The target is a non-specific serine/threonine protein kinase from Helianthus annuus, possibly just one domain of it.

Target sequence: MCKMGKMKKLLMIQNNFTGGLPENYASCTSLIRLRVKNNSLSGRVPFGIWSLPNLGITDLEMNQFEGQVGRNIGEAKSLAHLFLANNRFSGELPMEISNASSMVEIRLTSNLFSGEIPVILVA

Starting antibody Fv, with each chain numbered sequentially: VH: QVQLVESGAEVKKPGSSVKVSCKASGGTFRKYIFSWVRQAPGQGPEWMGGISPLEGTTKYAPKFQGRVTITADDFAGTVYMELSSLRSEDTAMYYCAKTGGDYFIDYMDVWGKGTTVTVSS VL: QSVLTQPPSVSAAPGQKVTISCSGSSSLFFYNDVSWYQQLPGTAPKLLIYDDNKRPSGIPDRFSGSKSGTSATLGITGLQTGDEADYYCGTGMIWKSIQAVFGGGTKLTVL

Co-folded model of the target and the binder:
Amino acid sequence: MCKMGKMKKLLMIQNNFTGGLPENYASCTSLIRLRVKNNSLSGRVPFGIWSLPNLGITDLEMNQFEGQVGRNIGEAKSLAHLFLANNRFSGELPMEISNASSMVEIRLTSNLFSGEIPVILVA
Amino acid sequence: QVQLVESGAEVKKPGSSVKVSCKASGGTFRKYIFSWVRQAPGQGPEWMGGISPLEGTTKYAPKFQGRVTITADDFAGTVYMELSSLRSEDTAMYYCAKTGGDYFIDYMDVWGKGTTVTVSS
Amino acid sequence: QSVLTQPPSVSAAPGQKVTISCSGSSSLFFYNDVSWYQQLPGTAPKLLIYDDNKRPSGIPDRFSGSKSGTSATLGITGLQTGDEADYYCGTGMIWKSIQAVFGGGTKLTVL
Repeated sequence: MCKMGKMKKLLMIQNNFTGGLPENYASCTSLIRLRVKNNSLSGRVPFGIWSLPNLGITDLEMNQFEGQVGRNIGEAKSLAHLFLANNRFSGELPMEISNASSMVEIRLTSNLFSGEIPVILVA
Repeated sequence: QVQLVESGAEVKKPGSSVKVSCKASGGTFRKYIFSWVRQAPGQGPEWMGGISPLEGTTKYAPKFQGRVTITADDFAGTVYMELSSLRSEDTAMYYCAKTGGDYFIDYMDVWGKGTTVTVSS
Repeated sequence: QSVLTQPPSVSAAPGQKVTISCSGSSSLFFYNDVSWYQQLPGTAPKLLIYDDNKRPSGIPDRFSGSKSGTSATLGITGLQTGDEADYYCGTGMIWKSIQAVFGGGTKLTVL
């Protein structure tokens, strides 16, 4: 799979997958697009996913993911679209998200987020 | 396998609206991502927007935002595009197309034959 | 205004090879695959190449695609008179907005 070092897209939209995202996906630095929208995935997103260096679109919507967005998201220099709606994410958005300078669109609707919205969410 | 057929040609006056339909047959309509692409005479194709019935999402090119509305009817297997406030510059061939990938920005593997919209006074 | 730039025309003799270029930014091409479309006169565009270099079923292997840095290229070998058409590159765009974009097109003449 990612072990080949060439996988750029992980696309599993509208399936019945369960369980968590495998931890070894967090080392797949070739990924540019991760879309697992509308499954039954759960658990915490592996920490390294938040900081994948070439990932431009992260779409985890319509699953049962939980936990917080990792502070290392500030290292995600290519991330332009972060789609997290309709999950169980919680806690505060990390202030480090302001360091993700390519960010254009964030969708957080229908989650359990709390606390202050980071002031500088601009491209 | 999948076939796309647009509604018939239309002649419209400036300031009016046009609504073009695209009937899809074959395959599973709900799973497809559809785009509307227009092509003015002597010009290249221009993406107007797209719809994913399964995801429940619609995207529009910035140039057409506010003037274009794209909808889908799952039961009829039909996608619609409505363009308002027509001008003579909107005279073009209008195509519906189906994405071969999984997102709006992906390649278009099936195209309709197109339909002409002519805007003249 | 176009994010993709193509030469307006190219020509070559029957049996020869021609290439058609499509210029874009390096970031655009790193994050998005290129597709190529053939448009015969009076017809709708037809997909020739997707994912930079893949052919859909029914497209002969004399059509090829490649992408590097700021350039994508459609190659056509064994030119036939039936290859006279307009050729368009297409790609996606994720910054500023999610949208598909096309080049202005290249007219191929087979002399």

All structures and binding effects here come from computation, not from measurements at the bench.

## Variant 1: light 95

The mutation is light tryptophan 95 to histidine, in CDR-L3, where the tryptophan only grazes target Ser78, Ala80, Ser102 and Val104. With histidine, predicted association with the target improves, and this becomes the working design.

Light His95 hydrogen bonds to the backbone of target Ser78 and packs against Ala80. The smaller, polar ring probably settles against these small residues more easily.

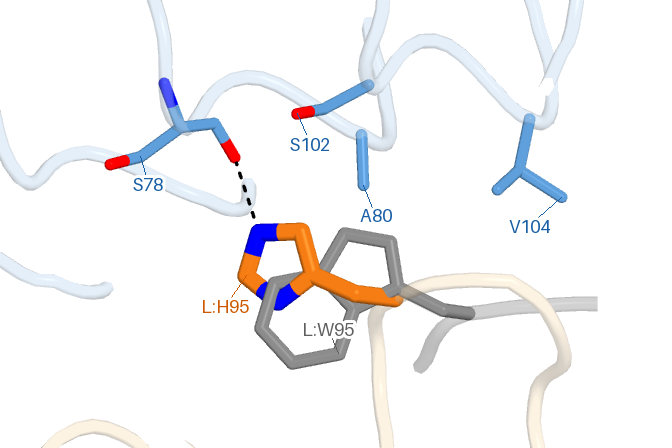
Light tryptophan 95 (gray) to histidine (orange), with target Ser78, Ala80, Ser102 and Val104 (blue). Throughout, dashed lines are the polar contacts of just the one model drawn; the text follows the consensus of the predictions, so the two can differ.

## Variant 2: heavy 103

Heavy tyrosine 103, which lies against target Arg35 and Ile57 from CDR-H3, goes to aspartate. This likely makes the binder neither tighter nor looser, so the tyrosine stays.

Heavy Asp103 forms salt bridges with target Arg33 and Arg35, and light Asp51 gains one with target Lys9. However, heavy Asp102 loses its bridges to both arginines and its backbone hydrogen bond. The new acid seems mostly to take over its neighbor's job.

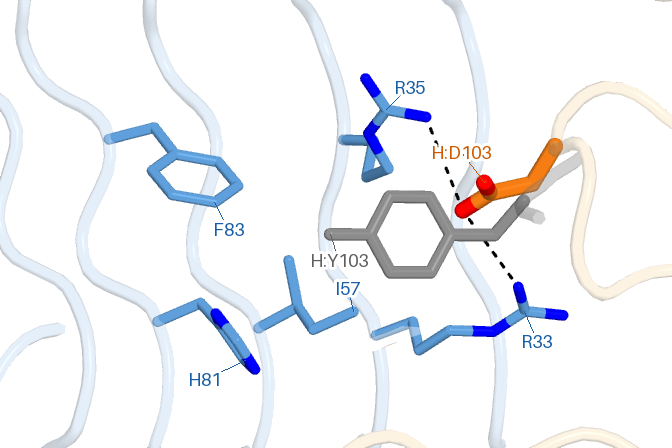
Heavy tyrosine 103 to aspartate, with target Arg33, Arg35, Ile57, His81 and Phe83.

## Variant 3: light 33

Light aspartate 33 to asparagine changes a CDR-L1 residue that forms salt bridges with target Lys8 and Lys9. The target is predicted to be bound worse than by the working design, and the aspartate is kept.

Light Asn33 only brushes target Lys9. Since the two side chains are nearly the same size, the missing charge is the likely cause.

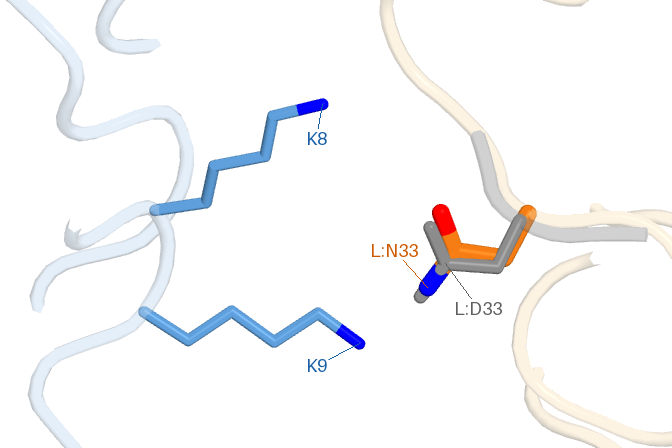
Light aspartate 33 to asparagine, with target Lys8 and Lys9.

## Variant 4: light 98

In CDR-L3, light isoleucine 98 rests on target His81 and is mutated to leucine. The swap strengthens modelled binding and is carried forward.

Light Leu98 rests on the same histidine, so the contacts do not explain the gain. Moving the branch point may simply give a more comfortable fit.

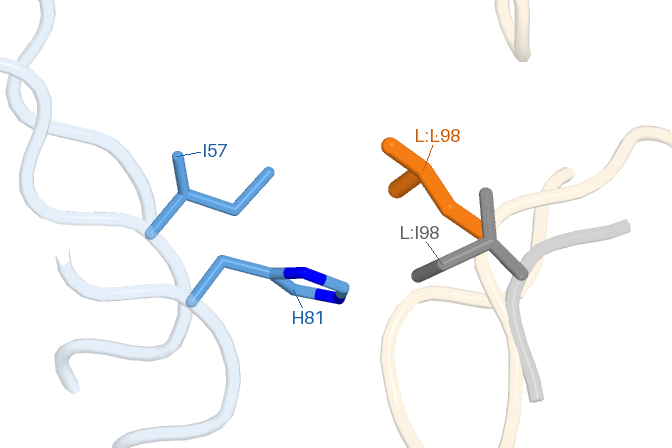
Light isoleucine 98 to leucine, with target Ile57 and His81.

## Variant 5: light 94

Light isoleucine 94 goes to tyrosine. This CDR-L3 isoleucine packs against target Gly56 and Ile57, while its backbone hydrogen bonds to His81. The computed effect on binding is unfavorable, so isoleucine remains.

Light Tyr94 touches all three target residues but lacks the hydrogen bond. Packing also disappears between heavy Glu55 and target Ile13, heavy Ile105 and target Arg33, and light Tyr31 and target Ile32. The bulkier ring may be nudging both chains out of place.

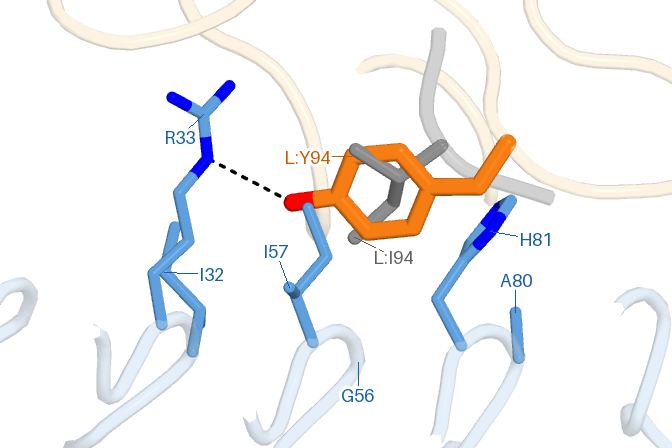
Light isoleucine 94 to tyrosine, with target Ile32, Arg33, Gly56, Ile57, Ala80 and His81.

## Variant 6: heavy 105

Heavy isoleucine 105, a CDR-H3 residue leaning on target Arg33, becomes methionine. Association seems to improve in the prediction, and methionine joins the working design.

Heavy Met105 still leans on that arginine, and the differences lie elsewhere. The backbone of light Lys96 gains a hydrogen bond to target His81, and light Leu98 reaches target Ile57. Heavy Glu55 loses target Ile13, and light Ile94 loses target Gly56. A more flexible side chain may let the loops reseat.

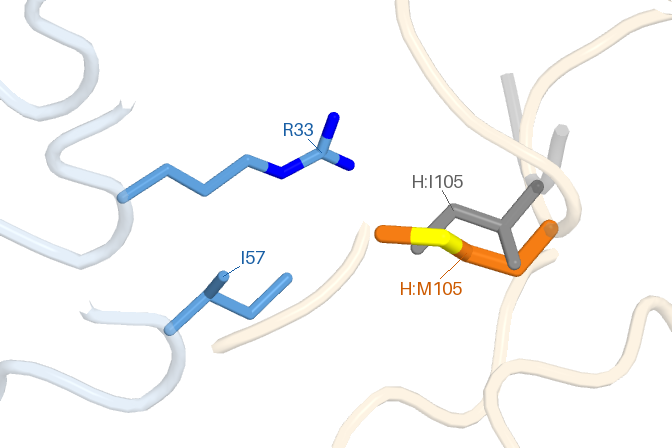
Heavy isoleucine 105 to methionine, with target Arg33 and Ile57.

## Variant 7: light 30 and 31

Two CDR-L1 mutations come together: light phenylalanine 30 to tyrosine and light tyrosine 31 to tryptophan. Both original rings pack against target Asn54, and the tyrosine also contacts Ile32 and Ser78, hydrogen bonding to the serine. The pair is expected to give a much looser binder, and neither is kept.

Light Tyr30 adds a hydrogen bond to target Asn54, while light Trp31 keeps the packing but loses the bond to target Ser78. The recently gained contacts of light Lys96 and Leu98 also go. The lost bonds may matter, but the two mutations cannot be judged separately.

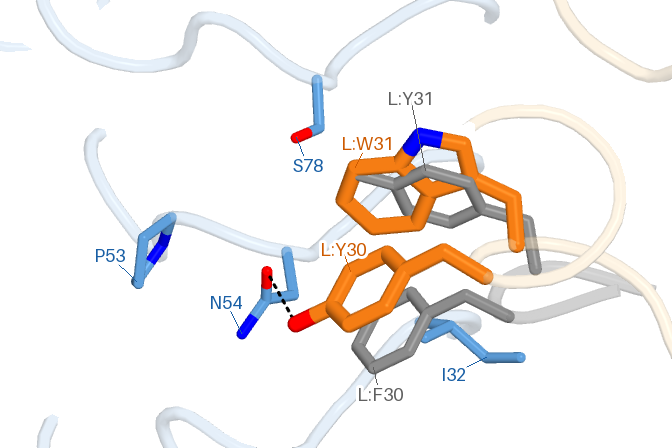
Light phenylalanine 30 to tyrosine and tyrosine 31 to tryptophan, with target Ile32, Pro53, Asn54 and Ser78.

## Variant 8: light 51

Light aspartate 51 in CDR-L2, which makes only glancing contact with target Lys9, goes to arginine. Following this mutation, the target is predicted to be bound far worse, so the working design is unchanged.

Light Arg51 puts a positive charge beside that lysine, probably turning attraction into repulsion. Charges can act at a distance even where there is little direct contact.

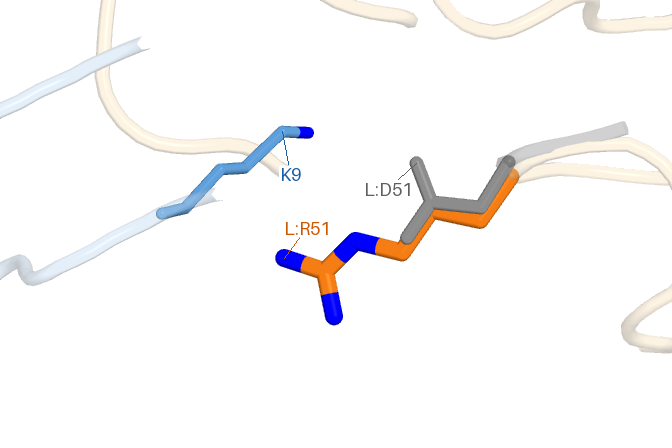
Light aspartate 51 to arginine, with target Lys9.

## Variant 9: heavy 102

The mutation is heavy aspartate 102 to glutamate, in CDR-H3. The aspartate packs against target Leu11, bridges Arg33 and Arg35, and hydrogen bonds to Arg35 through its backbone. The change leaves computed binding about as it is and is not adopted.

Heavy Glu102 keeps the packing and both salt bridges, though not the backbone bond. Charge appears to matter more here than exact length.

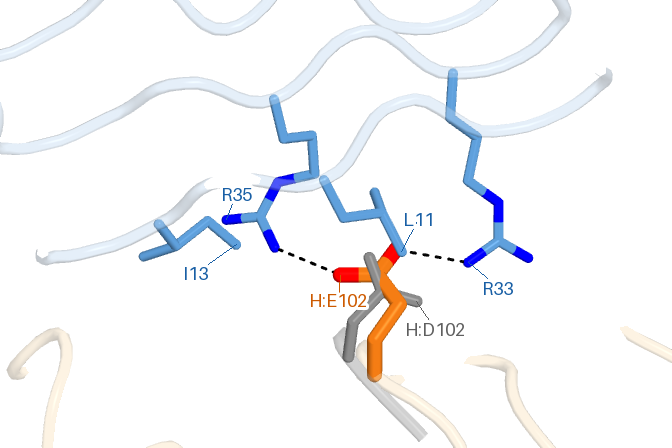
Heavy aspartate 102 to glutamate, with target Leu11, Ile13, Arg33 and Arg35.

## Variant 10: heavy 106 and light 30

This variant combines heavy aspartate 106 to arginine with light phenylalanine 30 to glutamine. The CDR-H3 aspartate forms a salt bridge with target Arg33, and the phenylalanine sits against target Asn54. The predicted effect is strongly unfavorable, and both are dropped.

The modelled complex is too uncertain to assign new contacts. Reversing a charge beside an arginine and removing an aromatic ring could each contribute.

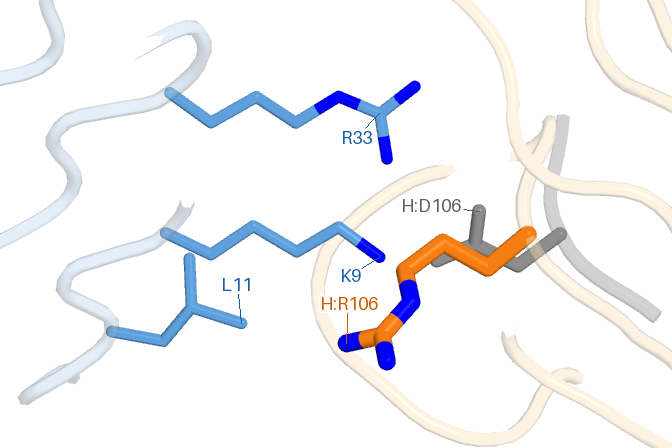
Heavy aspartate 106 to arginine, with target Lys9, Leu11 and Arg33.

## Variant 11: light 95 and 98

Light histidine 95 goes to arginine and light leucine 98 to proline. The histidine holds the target's Ser78 backbone and Ala80, while the leucine covers target Ile57 and His81. With both mutations, predicted association deteriorates sharply, so neither is retained.

The contacts move along the target: light Arg95 hydrogen bonds to Ser102, and light Pro98 meets Val104. Light Ile94 loses target Ile57, and light Lys96 loses its bond to target His81. CDR-L3 appears to have shifted, which either a long cation or a backbone-restricting proline could cause.

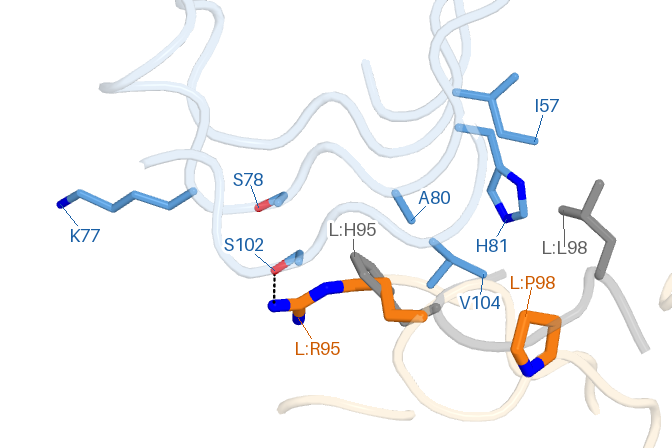
Light histidine 95 to arginine and leucine 98 to proline, with target Ile57, Lys77, Ser78, Ala80, His81, Ser102 and Val104.

## Variant 12: light 51

Light aspartate 51, at the edge of contact with target Lys9, now goes to asparagine. This likely makes a looser binder than the working design, and aspartate stays.

Light Asn51 has no stable partner, and the contacts of light Lys96 with target His81 and light Leu98 with target Ile57 vanish. Neutralizing this position costs less than reversing its charge, which fits a useful attraction to the lysine.

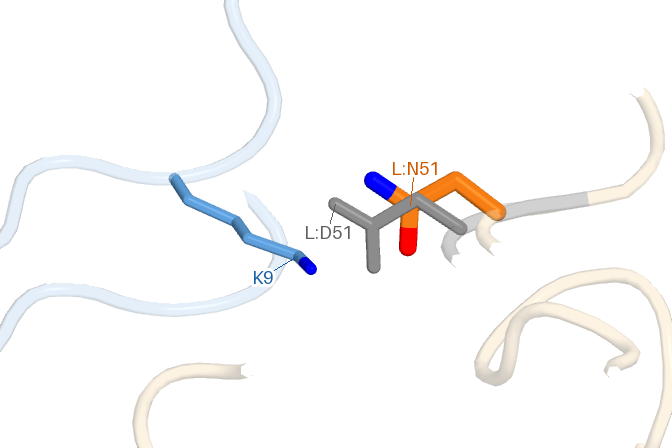
Light aspartate 51 to asparagine, with target Lys9.

## Variant 13: light 30 and 31

Light phenylalanine 30 to tyrosine is paired here with light tyrosine 31 to glycine. The original rings share target Asn54, with the tyrosine also engaging Ile32 and Ser78. The target is expected to be bound far worse, and the pair is discarded.

Light Tyr30 again hydrogen bonds to target Asn54, but light Gly31 hardly reaches target Ile32. Light His95 loses both its contacts, and light Lys96 its backbone bond. The ring at light 31 may help support CDR-L3, although tyrosine at light 30 is never tested alone and could share the blame.

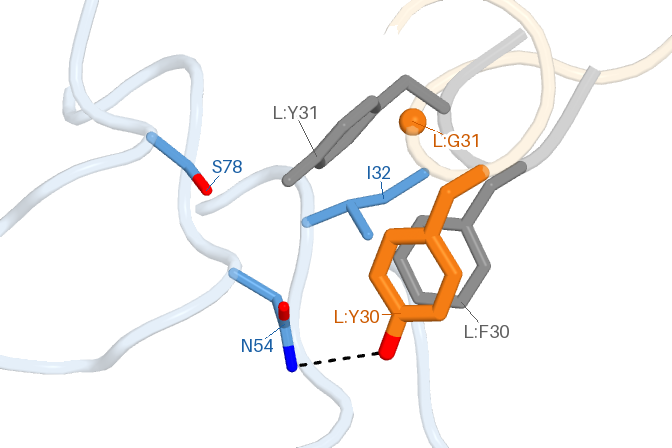
Light phenylalanine 30 to tyrosine and tyrosine 31 to glycine, with target Ile32, Asn54 and Ser78.

## Variant 14: light 30

Light phenylalanine 30, packed against target Asn54, is mutated on its own to leucine. This greatly weakens modelled binding, so phenylalanine is kept.

Light Leu30 scarcely meets the asparagine. Light Tyr31 also loses target Ile32, and light Lys96 and Leu98 lose their contacts with target His81 and Ile57, respectively. Being hydrophobic is apparently not enough, and the flat ring's reach may help seat the light chain.

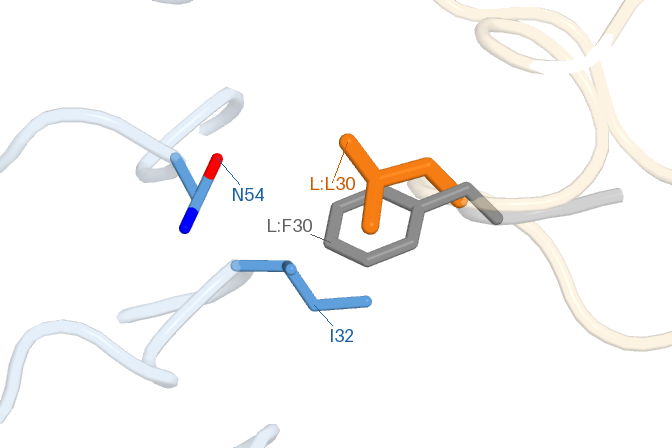
Light phenylalanine 30 to leucine, with target Ile32 and Asn54.

## Variant 15: heavy 54 and 57

In CDR-H2, heavy leucine 54 goes to tryptophan and heavy threonine 57 to serine. The leucine touches target Gln14, while the threonine has no lasting contact. The computed effect is favorable, and both enter the working design.

Heavy Trp54 spreads across target Ile13, Gln14, Lys37 and Asn38, while heavy Ser57 still has no steady partner. Light Asp51 also gains a salt bridge with target Lys9. Broader packing is a plausible explanation, but neither mutation is tested alone.

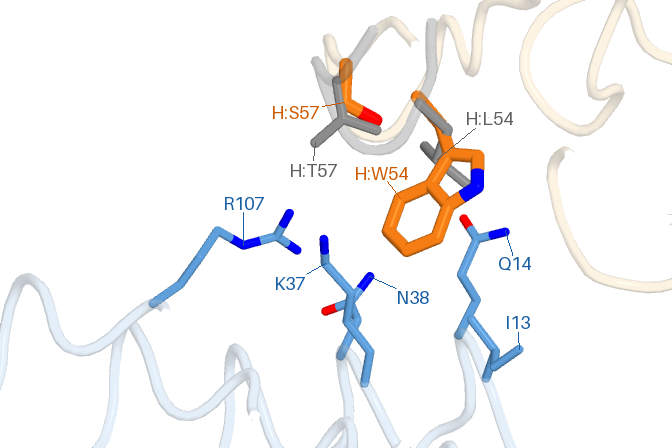
Heavy leucine 54 to tryptophan and threonine 57 to serine, with target Ile13, Gln14, Lys37, Asn38 and Arg107.

## The resulting design and the target's preferences

The best design carries heavy Trp54, Ser57 and Met105 with light His95 and Leu98. It is predicted to bind far better than the starting antibody, with a confidently modelled interface.

Final sequence: VH: QVQLVESGAEVKKPGSSVKVSCKASGGTFRKYIFSWVRQAPGQGPEWMGGISPWEGSTKYAPKFQGRVTITADDFAGTVYMELSSLRSEDTAMYYCAKTGGDYFMDYMDVWGKGTTVTVSS VL: QSVLTQPPSVSAAPGQKVTISCSGSSSLFFYNDVSWYQQLPGTAPKLLIYDDNKRPSGIPDRFSGSKSGTSATLGITGLQTGDEADYYCGTGMIHKSLQAVFGGGTKLTVL

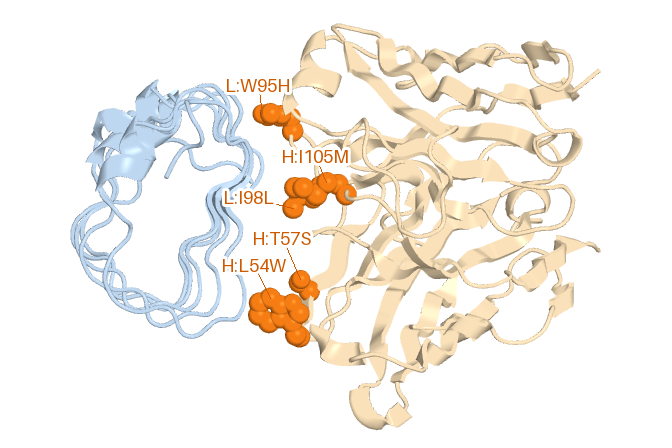
The final complex, with the target pale blue, the binder pale orange and side chains that differ from the start as orange spheres.

The predictions favor acids facing the target's basic residues: light Asp33 and Asp51 at the Lys8 and Lys9 patch, heavy Asp102 (or glutamate) at Arg33 and Arg35, and heavy Asp106 at Arg33. Another acid at heavy 103 brings no net gain. Heavy Glu55 bridges target Arg35 and Lys37, and heavy Lys59 bridges target Glu105, though neither is varied.

Elsewhere they favor close shape matching. That means light Phe30 and Tyr31 around target Asn54 and Ser78, a compact polar ring at light 95, and aliphatic light Ile94 and Leu98 at target Ile57 and His81. Flexible methionine suits heavy 105, and there appears to be room for a large aromatic at heavy 54.

They argue against removing or reversing the negative charges near the target's lysines, putting a bulky ring at light 94, replacing the CDR-L1 aromatics, or combining arginine at light 95 with proline at light 98.